# An antibody Fv against a Sinorhizobium NUDIX protein

The starting design is an antibody Fv set against a helix and neighbouring loops of a NUDIX hydrolase domain-containing protein from Sinorhizobium. Every structure and binding outcome here is a computational prediction, not a measurement.

Target: MSPDAQKVLIYATWRGSLLVFDEPDFPEIELQVPGGTIEPGESPEGAARREFFEETGLTLPDTATQFATRDFRYGKGDREICHRRHYFHVALEGEQRQT

Starting design: VH: DVQLQESGPSLVKPSQTLSLTCSVTGDSVSKHTWSWIRKFPGNRLEYMGYVSPPGITYYNPSLKSRISITRDTSKNQYYLDLNSVTTEDTATYYCANQPFGYWGQGTLVTVSA VL: DIVLTQSPATLSVTPGNSVSLSCRASQSIDTLLHWYQQKSHESPRLLIKYASKRESGIPSRFSGSGSGTDFTLSINSVETEDFGMYFCQQVYQYPITFGGGTKLEIK

The two are predicted to dock like this:
Amino acid sequence: MSPDAQKVLIYATWRGSLLVFDEPDFPEIELQVPGGTIEPGESPEGAARREFFEETGLTLPDTATQFATRDFRYGKGDREICHRRHYFHVALEGEQRQT
Amino acid sequence: DVQLQESGPSLVKPSQTLSLTCSVTGDSVSKHTWSWIRKFPGNRLEYMGYVSPPGITYYNPSLKSRISITRDTSKNQYYLDLNSVTTEDTATYYCANQPFGYWGQGTLVTVSA
Amino acid sequence: DIVLTQSPATLSVTPGNSVSLSCRASQSIDTLLHWYQQKSHESPRLLIKYASKRESGIPSRFSGSGSGTDFTLSINSVETEDFGMYFCQQVYQYPITFGGGTKLEIK
């Protein structure tokens, strides 16, 4: 079964903390990890690099690994919507911090 | 609306430290990744480095240990320090966000005795 | 470092004609390439991000294509305000690098 959309989510950690962001146009929405929709002709890895750069301003290190793929299904009207989620993890250890 | 503005000296003597300020308005310096880029005479652009939340930095290896990028969230500014400059550091210096949608106007820094 | 080679170095064109500018990467960078315009005494202006996504406010006569190592910026029906320098930039890995530029000038 082909999904209706494919998404990437990137769980980037630094010193045990998870990198998150808010939605500036919708401040009531909870903090989220970097991610987004895979575009036509784009690999999950390519989408992860693009979304991570767009949302964090950082390139995704080569040590990043996809650790899961999971289909999420929900109803909308009389249709079933399927989103395929690709989950990536990277530890940002070794980056230099400043105050 | 986000705006970036560089400030600092236009003339620096060799062996001194080049220090520049980028003032950011319309967004918080603490929430995004901010970078310095320079353009040499002859139109060659060089990415110098960034500072990002939560204070992670990156410096182009071409600048070795001469570069420092810092920020002051209370003033909503971030800074470039480039030590031990030579005439080869003469360039127009730009501050910019990453992913590069907003750039400052640029400031020419001449390194000359 | 990823080297971006732009060609031609200079492109002379009569307004109203269409042109294509090339950027070639020394290794695959997927679609992680941006295009900029820079006019004299101005800061770079982001035109195209991620190879093909036009930035908000950029005229539709600008378009980008390519992936992997070969990328093209196309300007359909060049206007007099389009003359200046054009740079490509990879955002695939650090250090971020730029091409050497293509100068677009009036023929």

Numbering is sequential along each chain, not by an antibody scheme.

The light chain covers the target helix from Arg49 to Glu54, and both CDR3 loops gather around target Phe53. Heavy-chain CDR-H2 reaches toward target Trp14, Leu58 and Gln96. Each variant is compared with the reference, the best design so far.

## Variant 1

Heavy-chain Ile56Met, in CDR-H2, is predicted to strengthen binding. Isoleucine meets only target Trp14, whereas methionine also reaches Leu58, Leu92 and Gly94. Its longer, flexible side chain probably fills this hydrophobic patch better. This variant becomes the reference.

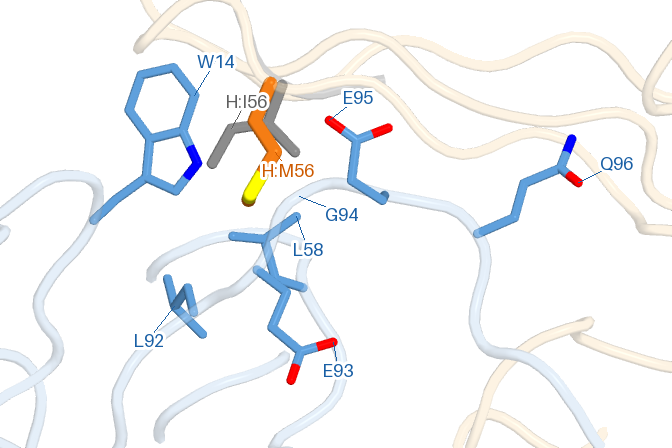
Heavy-chain Ile56Met near target Trp14, Leu58, Leu92 and Gly94, with the old side chain gray, the new one orange and target residues blue. Throughout, dashed lines are the polar contacts of just the one model drawn; the discussion ignores those that don't recur across predictions.

## Variant 2

With heavy-chain Tyr50Asn and Pro54Gly and light-chain Val91Glu, predicted affinity falls sharply. In the reference, the CDR-H2 pair rests against target Leu58 and Trp14, and Val91 in CDR-L3 meets target Phe53. The variant cannot be placed reliably. Each mutation removes nonpolar surface, a plausible shared cause.

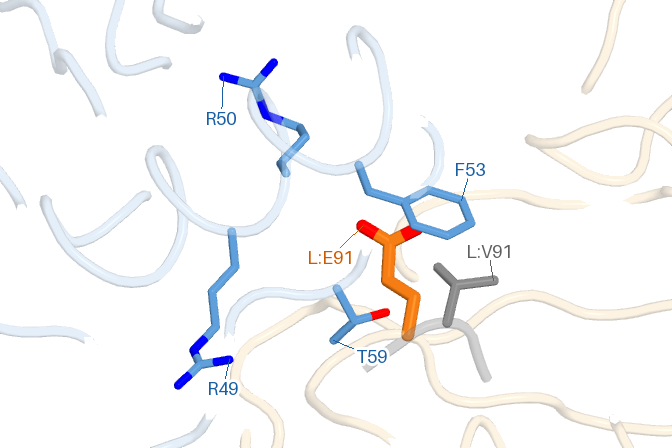
Light-chain Val91Glu with target Arg49, Arg50, Phe53 and Thr59.

## Variant 3

Light-chain Tyr50His, Tyr92Phe and Ile96Asp together underperform badly in silico. Tyr50, in CDR-L2, had covered target Arg50, Phe53 and Glu54 and hydrogen-bonded to Glu54. In CDR-L3, Tyr92 lay against target Arg49 and Ile96 grazed Phe53. No dependable binding geometry emerges, perhaps because of the smaller ring at 50 or the charge beside target Phe53.

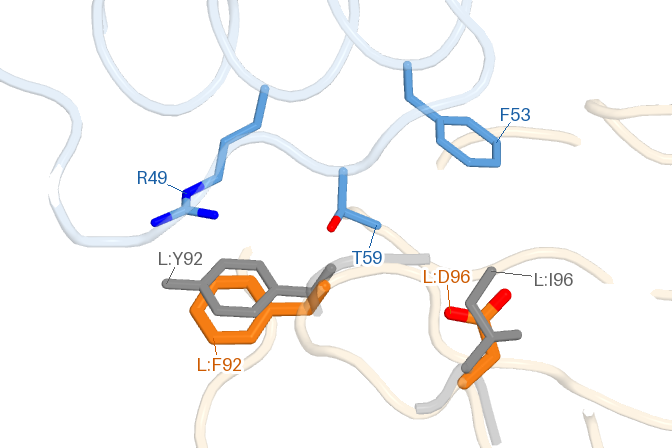
Light-chain Tyr92Phe and Ile96Asp, overlaid on the reference pose, with target Arg49, Phe53 and Thr59.

## Variant 4

Predicted binding is greatly reduced by light-chain Asp30Arg, Tyr50Lys and Tyr94Lys. Asp30 in CDR-L1 had skirted target Gly46 and Arg49, Tyr50 had gripped the helix, and Tyr94 in CDR-L3 had hydrogen-bonded to the target Thr59 backbone. The new arrangement is uncertain, but trading aromatic rings for positive charge near an arginine-bearing helix looks unfavorable.

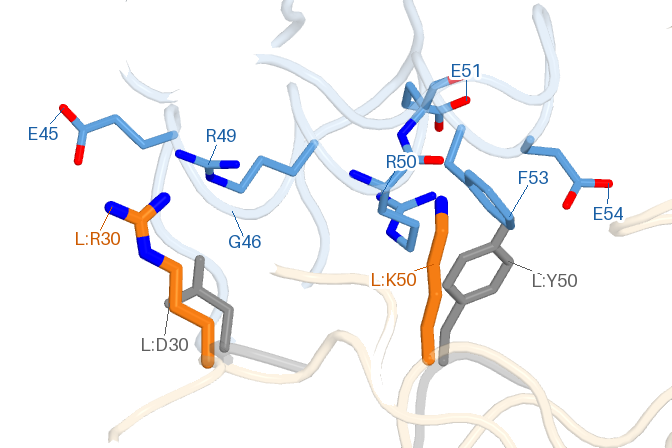
Light-chain Tyr50Lys and Asp30Arg, overlaid on the reference pose, with target Gly46, Arg49, Arg50 and Glu54.

## Variant 5

Heavy-chain Thr33Gln and Pro54Val with light-chain Val91Phe are predicted to weaken binding severely. Thr33, in CDR-H1, had hydrogen-bonded to the target Thr56 backbone and touched Gly57; the other two sat against target Trp14 and Phe53. Larger side chains at 33 and 91 may crowd the interface, though the model is too uncertain to show it.

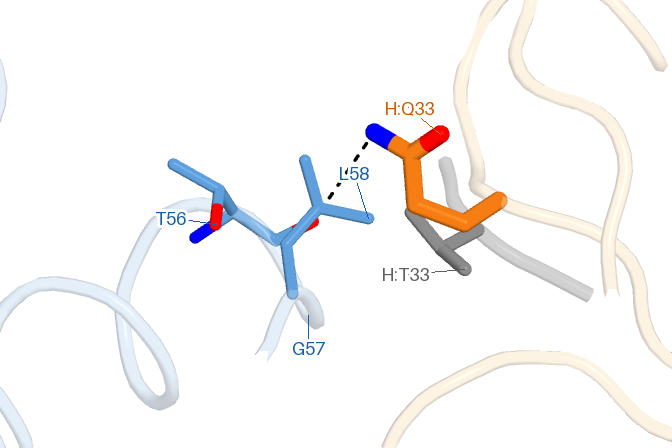
Heavy-chain Thr33Gln with target Thr56, Gly57 and Leu58.

## Variant 6

For heavy-chain Thr57Ser and Tyr58Phe plus light-chain Tyr50Val, predicted affinity drops steeply. The CDR-H2 changes are conservative: Thr57 only brushes target Gly94 and Glu95 in this reference, and Tyr58 has no consistent partner. The variant finds no reliable placement, and the main suspect is valine, which lacks tyrosine's ring and hydroxyl for engaging the helix.

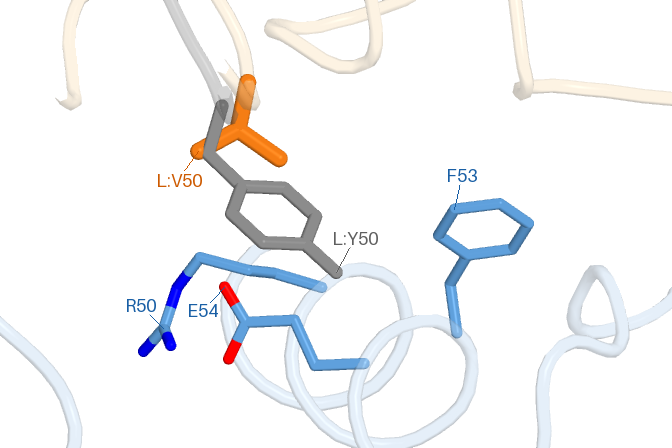
Light-chain Tyr50Val with target Arg50, Phe53 and Glu54.

## Variant 7

Light-chain Leu32Ile, in CDR-L1, underperforms in silico. Leucine lies against target Arg49, while the isoleucine variant's position on the target is unresolved. With size and hydrophobicity essentially equal, shape is the likely issue: branching nearer the backbone may fit poorly here.

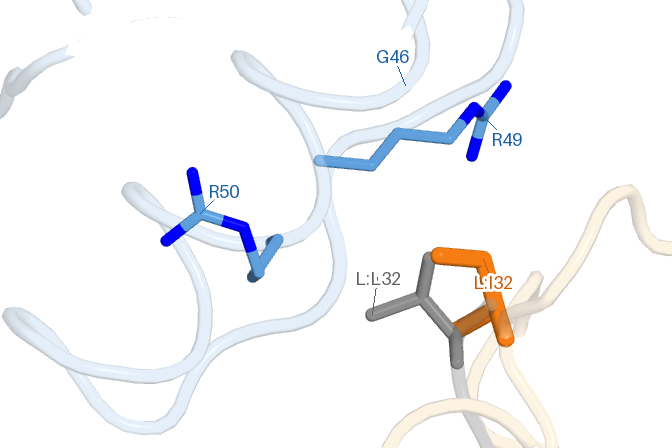
Light-chain Leu32Ile with target Gly46, Arg49 and Arg50.

## Variant 8

Heavy-chain Pro99Ala, in CDR-H3, is predicted to weaken binding. Proline sits against target Phe53, but alanine keeps no regular contact. Heavy-chain Gln98 loses its hydrogen bond to the target Gly57 backbone, and light-chain Lys49 its salt bridge to target Glu54, despite some new packing elsewhere. Proline probably both supplies contact surface and shapes the loop.

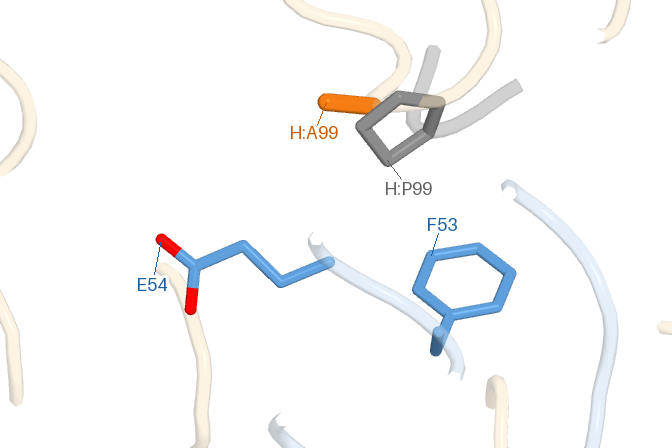
Heavy-chain Pro99Ala with target Phe53 and Glu54.

## Variant 9

Heavy-chain Ser52Ala with light-chain Leu32Phe and Gln93Arg improves predicted binding. Phe32 contacts target Arg50 as well as Arg49, and an aromatic face suits arginine side chains. In CDR-L3, Arg93 swaps a glancing contact with target Thr59 for a salt bridge to Asp62. Position 52, in CDR-H2, stays marginal to target Leu58.

Light-chain Val91 gains a backbone hydrogen bond to target Thr59, while the light chain loses some hold on target Phe53 and Glu54. Phe32 and Arg93 are the likelier contributors, though neither is isolated. All three mutations enter the reference.

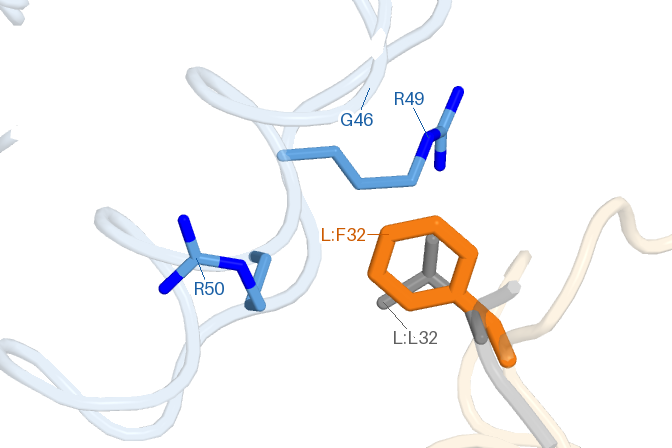
Light-chain Leu32Phe with target Gly46, Arg49 and Arg50.

## Variant 10

Predicted affinity falls far with heavy-chain Tyr50Trp, Gly55Leu and Thr57Asn, all in CDR-H2. Trp50 still meets target Leu58, and Asn57 preserves the backbone hydrogen bond to target Glu95. However, Leu55 loses glycine's light contact with target Glu95 through Arg97, and heavy-chain Met56 leaves target Leu58 and Gly94. Added bulk may be displacing the loop.

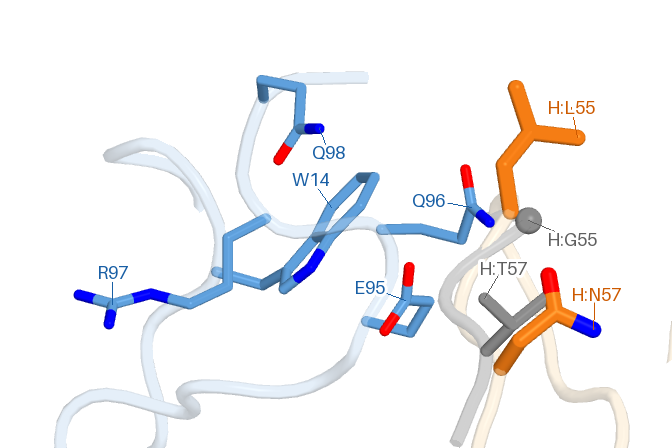
Heavy-chain Thr57Asn and Gly55Leu with target Trp14, Glu95, Gln96 and Arg97.

## Variant 11

Light-chain Asp30Glu, Lys53Gln and Tyr92Gln strongly reduce predicted binding. Asp30 was peripheral, near target Gly46. Lys53, in CDR-L2, formed a salt bridge with target Glu39, albeit close to the like-charged Arg50, and Tyr92 met target Arg49 with packing and a backbone hydrogen bond. No clear complex results; losing the charge pair or the ring could explain it.

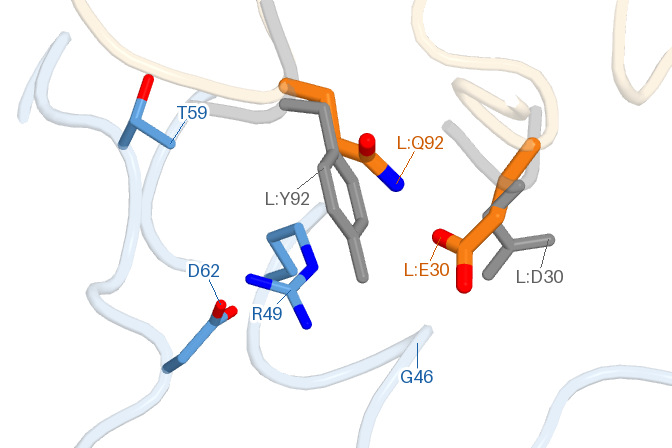
Light-chain Tyr92Gln and Asp30Glu with target Gly46, Arg49, Thr59 and Asp62.

## Variant 12

Heavy-chain Pro99Arg underperforms the reference in silico. Arginine leaves target Phe53 for Glu54, hydrogen-bonding to its backbone. Heavy-chain Gln98 shifts its hydrogen bond from target Gly57 to Glu55, and heavy-chain Met56 loses target Leu58. As with alanine, new contacts apparently cannot replace proline's fit and rigidity.

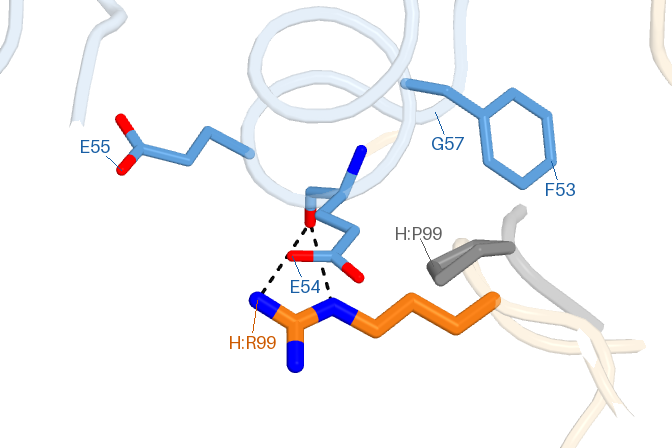
Heavy-chain Pro99Arg with target Phe53, Glu54, Glu55 and Gly57.

## Variant 13

Combining heavy-chain Thr33Ala with light-chain Phe32Asp and Tyr92Phe is predicted to weaken binding greatly. Alanine lacks the hydroxyl available for bonding to the target Thr56 backbone, and aspartate removes the ring against target Arg49 and Arg50. Phe92 retains a ring that could meet Arg49. The placement is unreliable, but a complementary charge evidently does not rescue this combination.

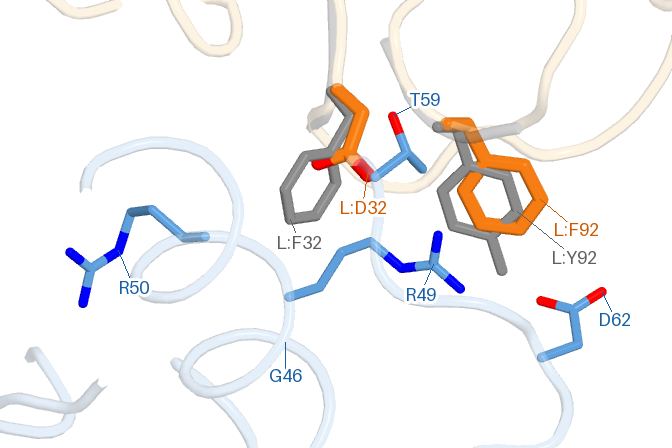
Light-chain Tyr92Phe and Phe32Asp, overlaid on the reference pose, with target Gly46, Arg49, Arg50 and Asp62.

## Variant 14

Predicted binding is reduced with light-chain Phe32Tyr, Tyr50Asn and Tyr92Arg. Tyr32 keeps both target arginines and adds a hydrogen bond to the target Gly46 backbone. Arg92 forms a salt bridge with target Asp62 but lies against the like-charged Arg49, and Asn50 only skims target Arg50 and Glu54. Repulsion and lost packing may outweigh the gains.

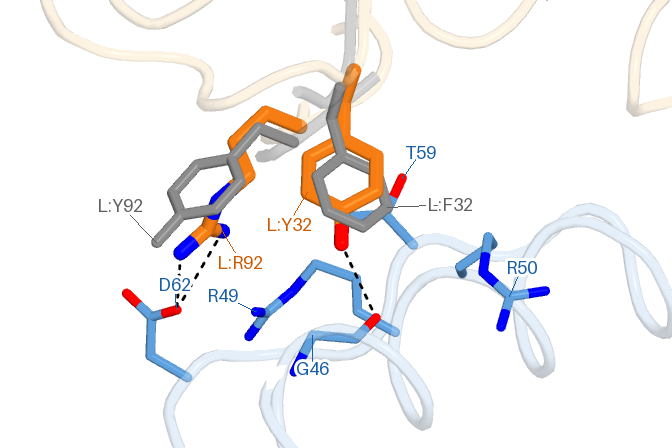
Light-chain Tyr92Arg and Phe32Tyr with target Gly46, Arg49, Arg50 and Asp62.

## Variant 15

Heavy-chain Tyr50Val and Pro99His with light-chain Tyr50Lys underperform by a wide margin in silico. The original residues met target Leu58, Phe53 and the Arg50/Glu54 pair, respectively. The variant has no well-defined position, plausibly because all these packing sites change at once.

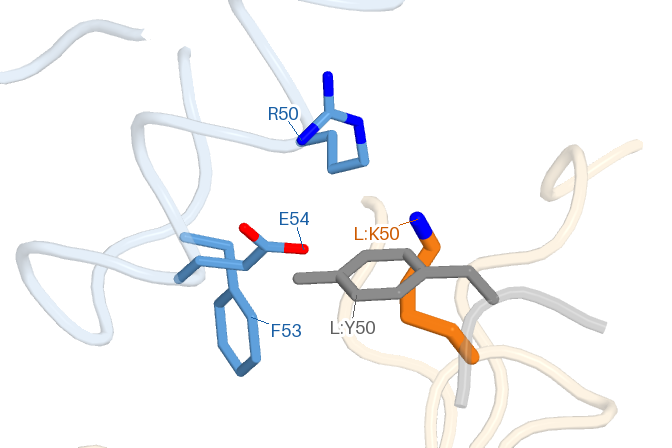
Light-chain Tyr50Lys with target Arg50, Phe53 and Glu54.

## Variant 16

With heavy-chain Pro53Phe and Pro54Met and light-chain Tyr94Asp, predicted affinity rises substantially. In CDR-H2, Phe53 settles against target Leu19, which proline scarcely reached, and Met54 maintains contact with target Trp14. Asp94 stays against target Thr59, hydrogen-bonding to its side chain where tyrosine bonded to its backbone, although light-chain Val91 loses its bond to that residue.

Broader hydrophobic coverage and a good acceptor for the threonine hydroxyl could both help; their shares cannot be separated. All three mutations are carried forward.

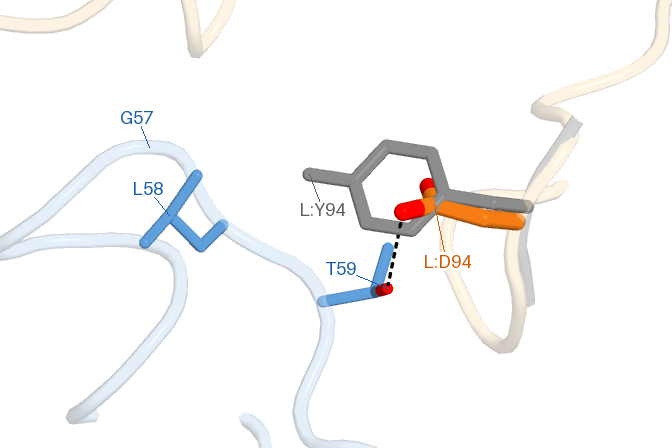
Light-chain Tyr94Asp with target Gly57, Leu58 and Thr59.

## Variant 17

Heavy-chain Thr57Arg with light-chain Tyr50Lys and Asp94Gln is predicted to weaken binding markedly. Arg57 gives up threonine's hydrogen bonds to the target Glu95 backbone and its contact with Arg97, while heavy-chain Gly55 loses its backbone bond to target Arg97. Lys50 keeps target Arg50 but loses Glu54, and Gln94 hardly reaches target Thr59. The interface seems to loosen in several places.

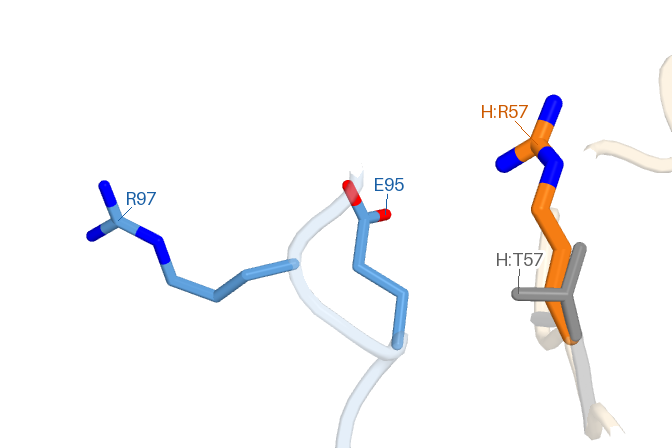
Heavy-chain Thr57Arg with target Glu95 and Arg97.

## Variant 18

Predicted binding is much reduced by heavy-chain Gln98Glu and Pro99Leu with light-chain Arg93Leu. In CDR-H3, Glu98 still touches target Gly57 but loses the hydrogen bond to its backbone, probably because a carboxylate cannot donate one. Leu99 keeps target Phe53 and adds Glu54. Leu93 contacts target Pro61 and Asp62, without the salt bridge. Extra packing and new hydrogen bonds elsewhere apparently fail to compensate.

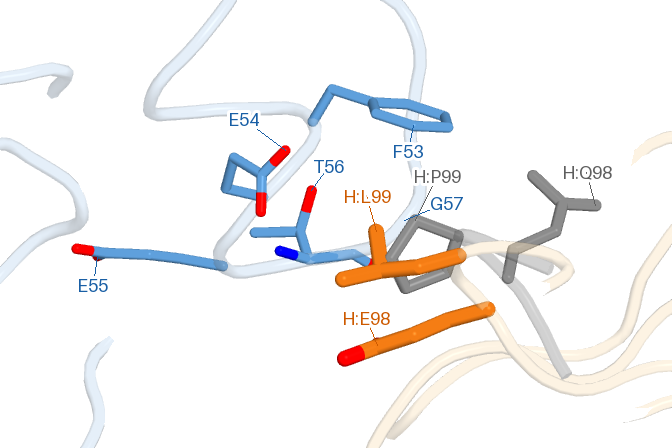
Heavy-chain Gln98Glu and Pro99Leu with target Phe53, Glu54 and Gly57.

## The final design

Variant 16 is the best overall, with a confidently modelled interface and far stronger predicted binding than the start. It carries heavy-chain Ser52Ala, Pro53Phe, Pro54Met and Ile56Met, and light-chain Leu32Phe, Gln93Arg and Tyr94Asp.

Final design: VH: DVQLQESGPSLVKPSQTLSLTCSVTGDSVSKHTWSWIRKFPGNRLEYMGYVAFMGMTYYNPSLKSRISITRDTSKNQYYLDLNSVTTEDTATYYCANQPFGYWGQGTLVTVSA VL: DIVLTQSPATLSVTPGNSVSLSCRASQSIDTFLHWYQQKSHESPRLLIKYASKRESGIPSRFSGSGSGTDFTLSINSVETEDFGMYFCQQVYRDPITFGGGTKLEIK

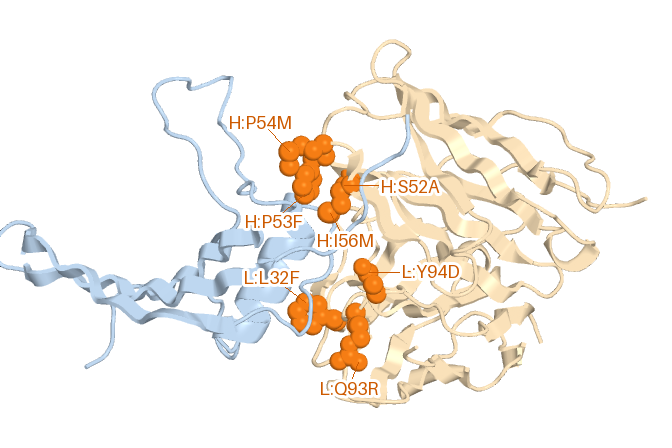
The final complex, with the target pale blue, the binder pale orange and side chains that differ from the start as orange spheres.

## What this target wants

The predictions favor hydrophobic side chains in CDR-H2: heavy-chain Met56 against target Trp14, Leu58 and Leu92, supported by heavy-chain Tyr50, Phe53 and Met54, with the phenylalanine reaching target Leu19. Only Met56 shows its benefit in isolation. Compact heavy-chain Gly55 and Thr57 allow backbone pairing with target Arg97 and Glu95.

On the helix, they favor aromatic rings at light-chain 32, 50 and 92, facing target Arg49, Arg50 and Glu54. Target Phe53 suits nonpolar neighbours: heavy-chain Pro99 and Phe100 and light-chain Val91. Polar groups fit where they have specific partners. Heavy-chain Thr33 and Gln98 bond to the backbone of target Thr56 and Gly57, while light-chain Lys53, Arg93 and Asp94 pair with target Glu39, Asp62 and Thr59, respectively.

The clearest changes to avoid are replacing heavy-chain Pro99 and putting isoleucine at light-chain 32. Every variant lacking either chain's Tyr50 also underperforms in silico, though always alongside other mutations. With the same caveat, the predictions disfavor carboxylates beside target Phe53, added positive charge near the helix arginines, and bulk at heavy-chain 55 and 57.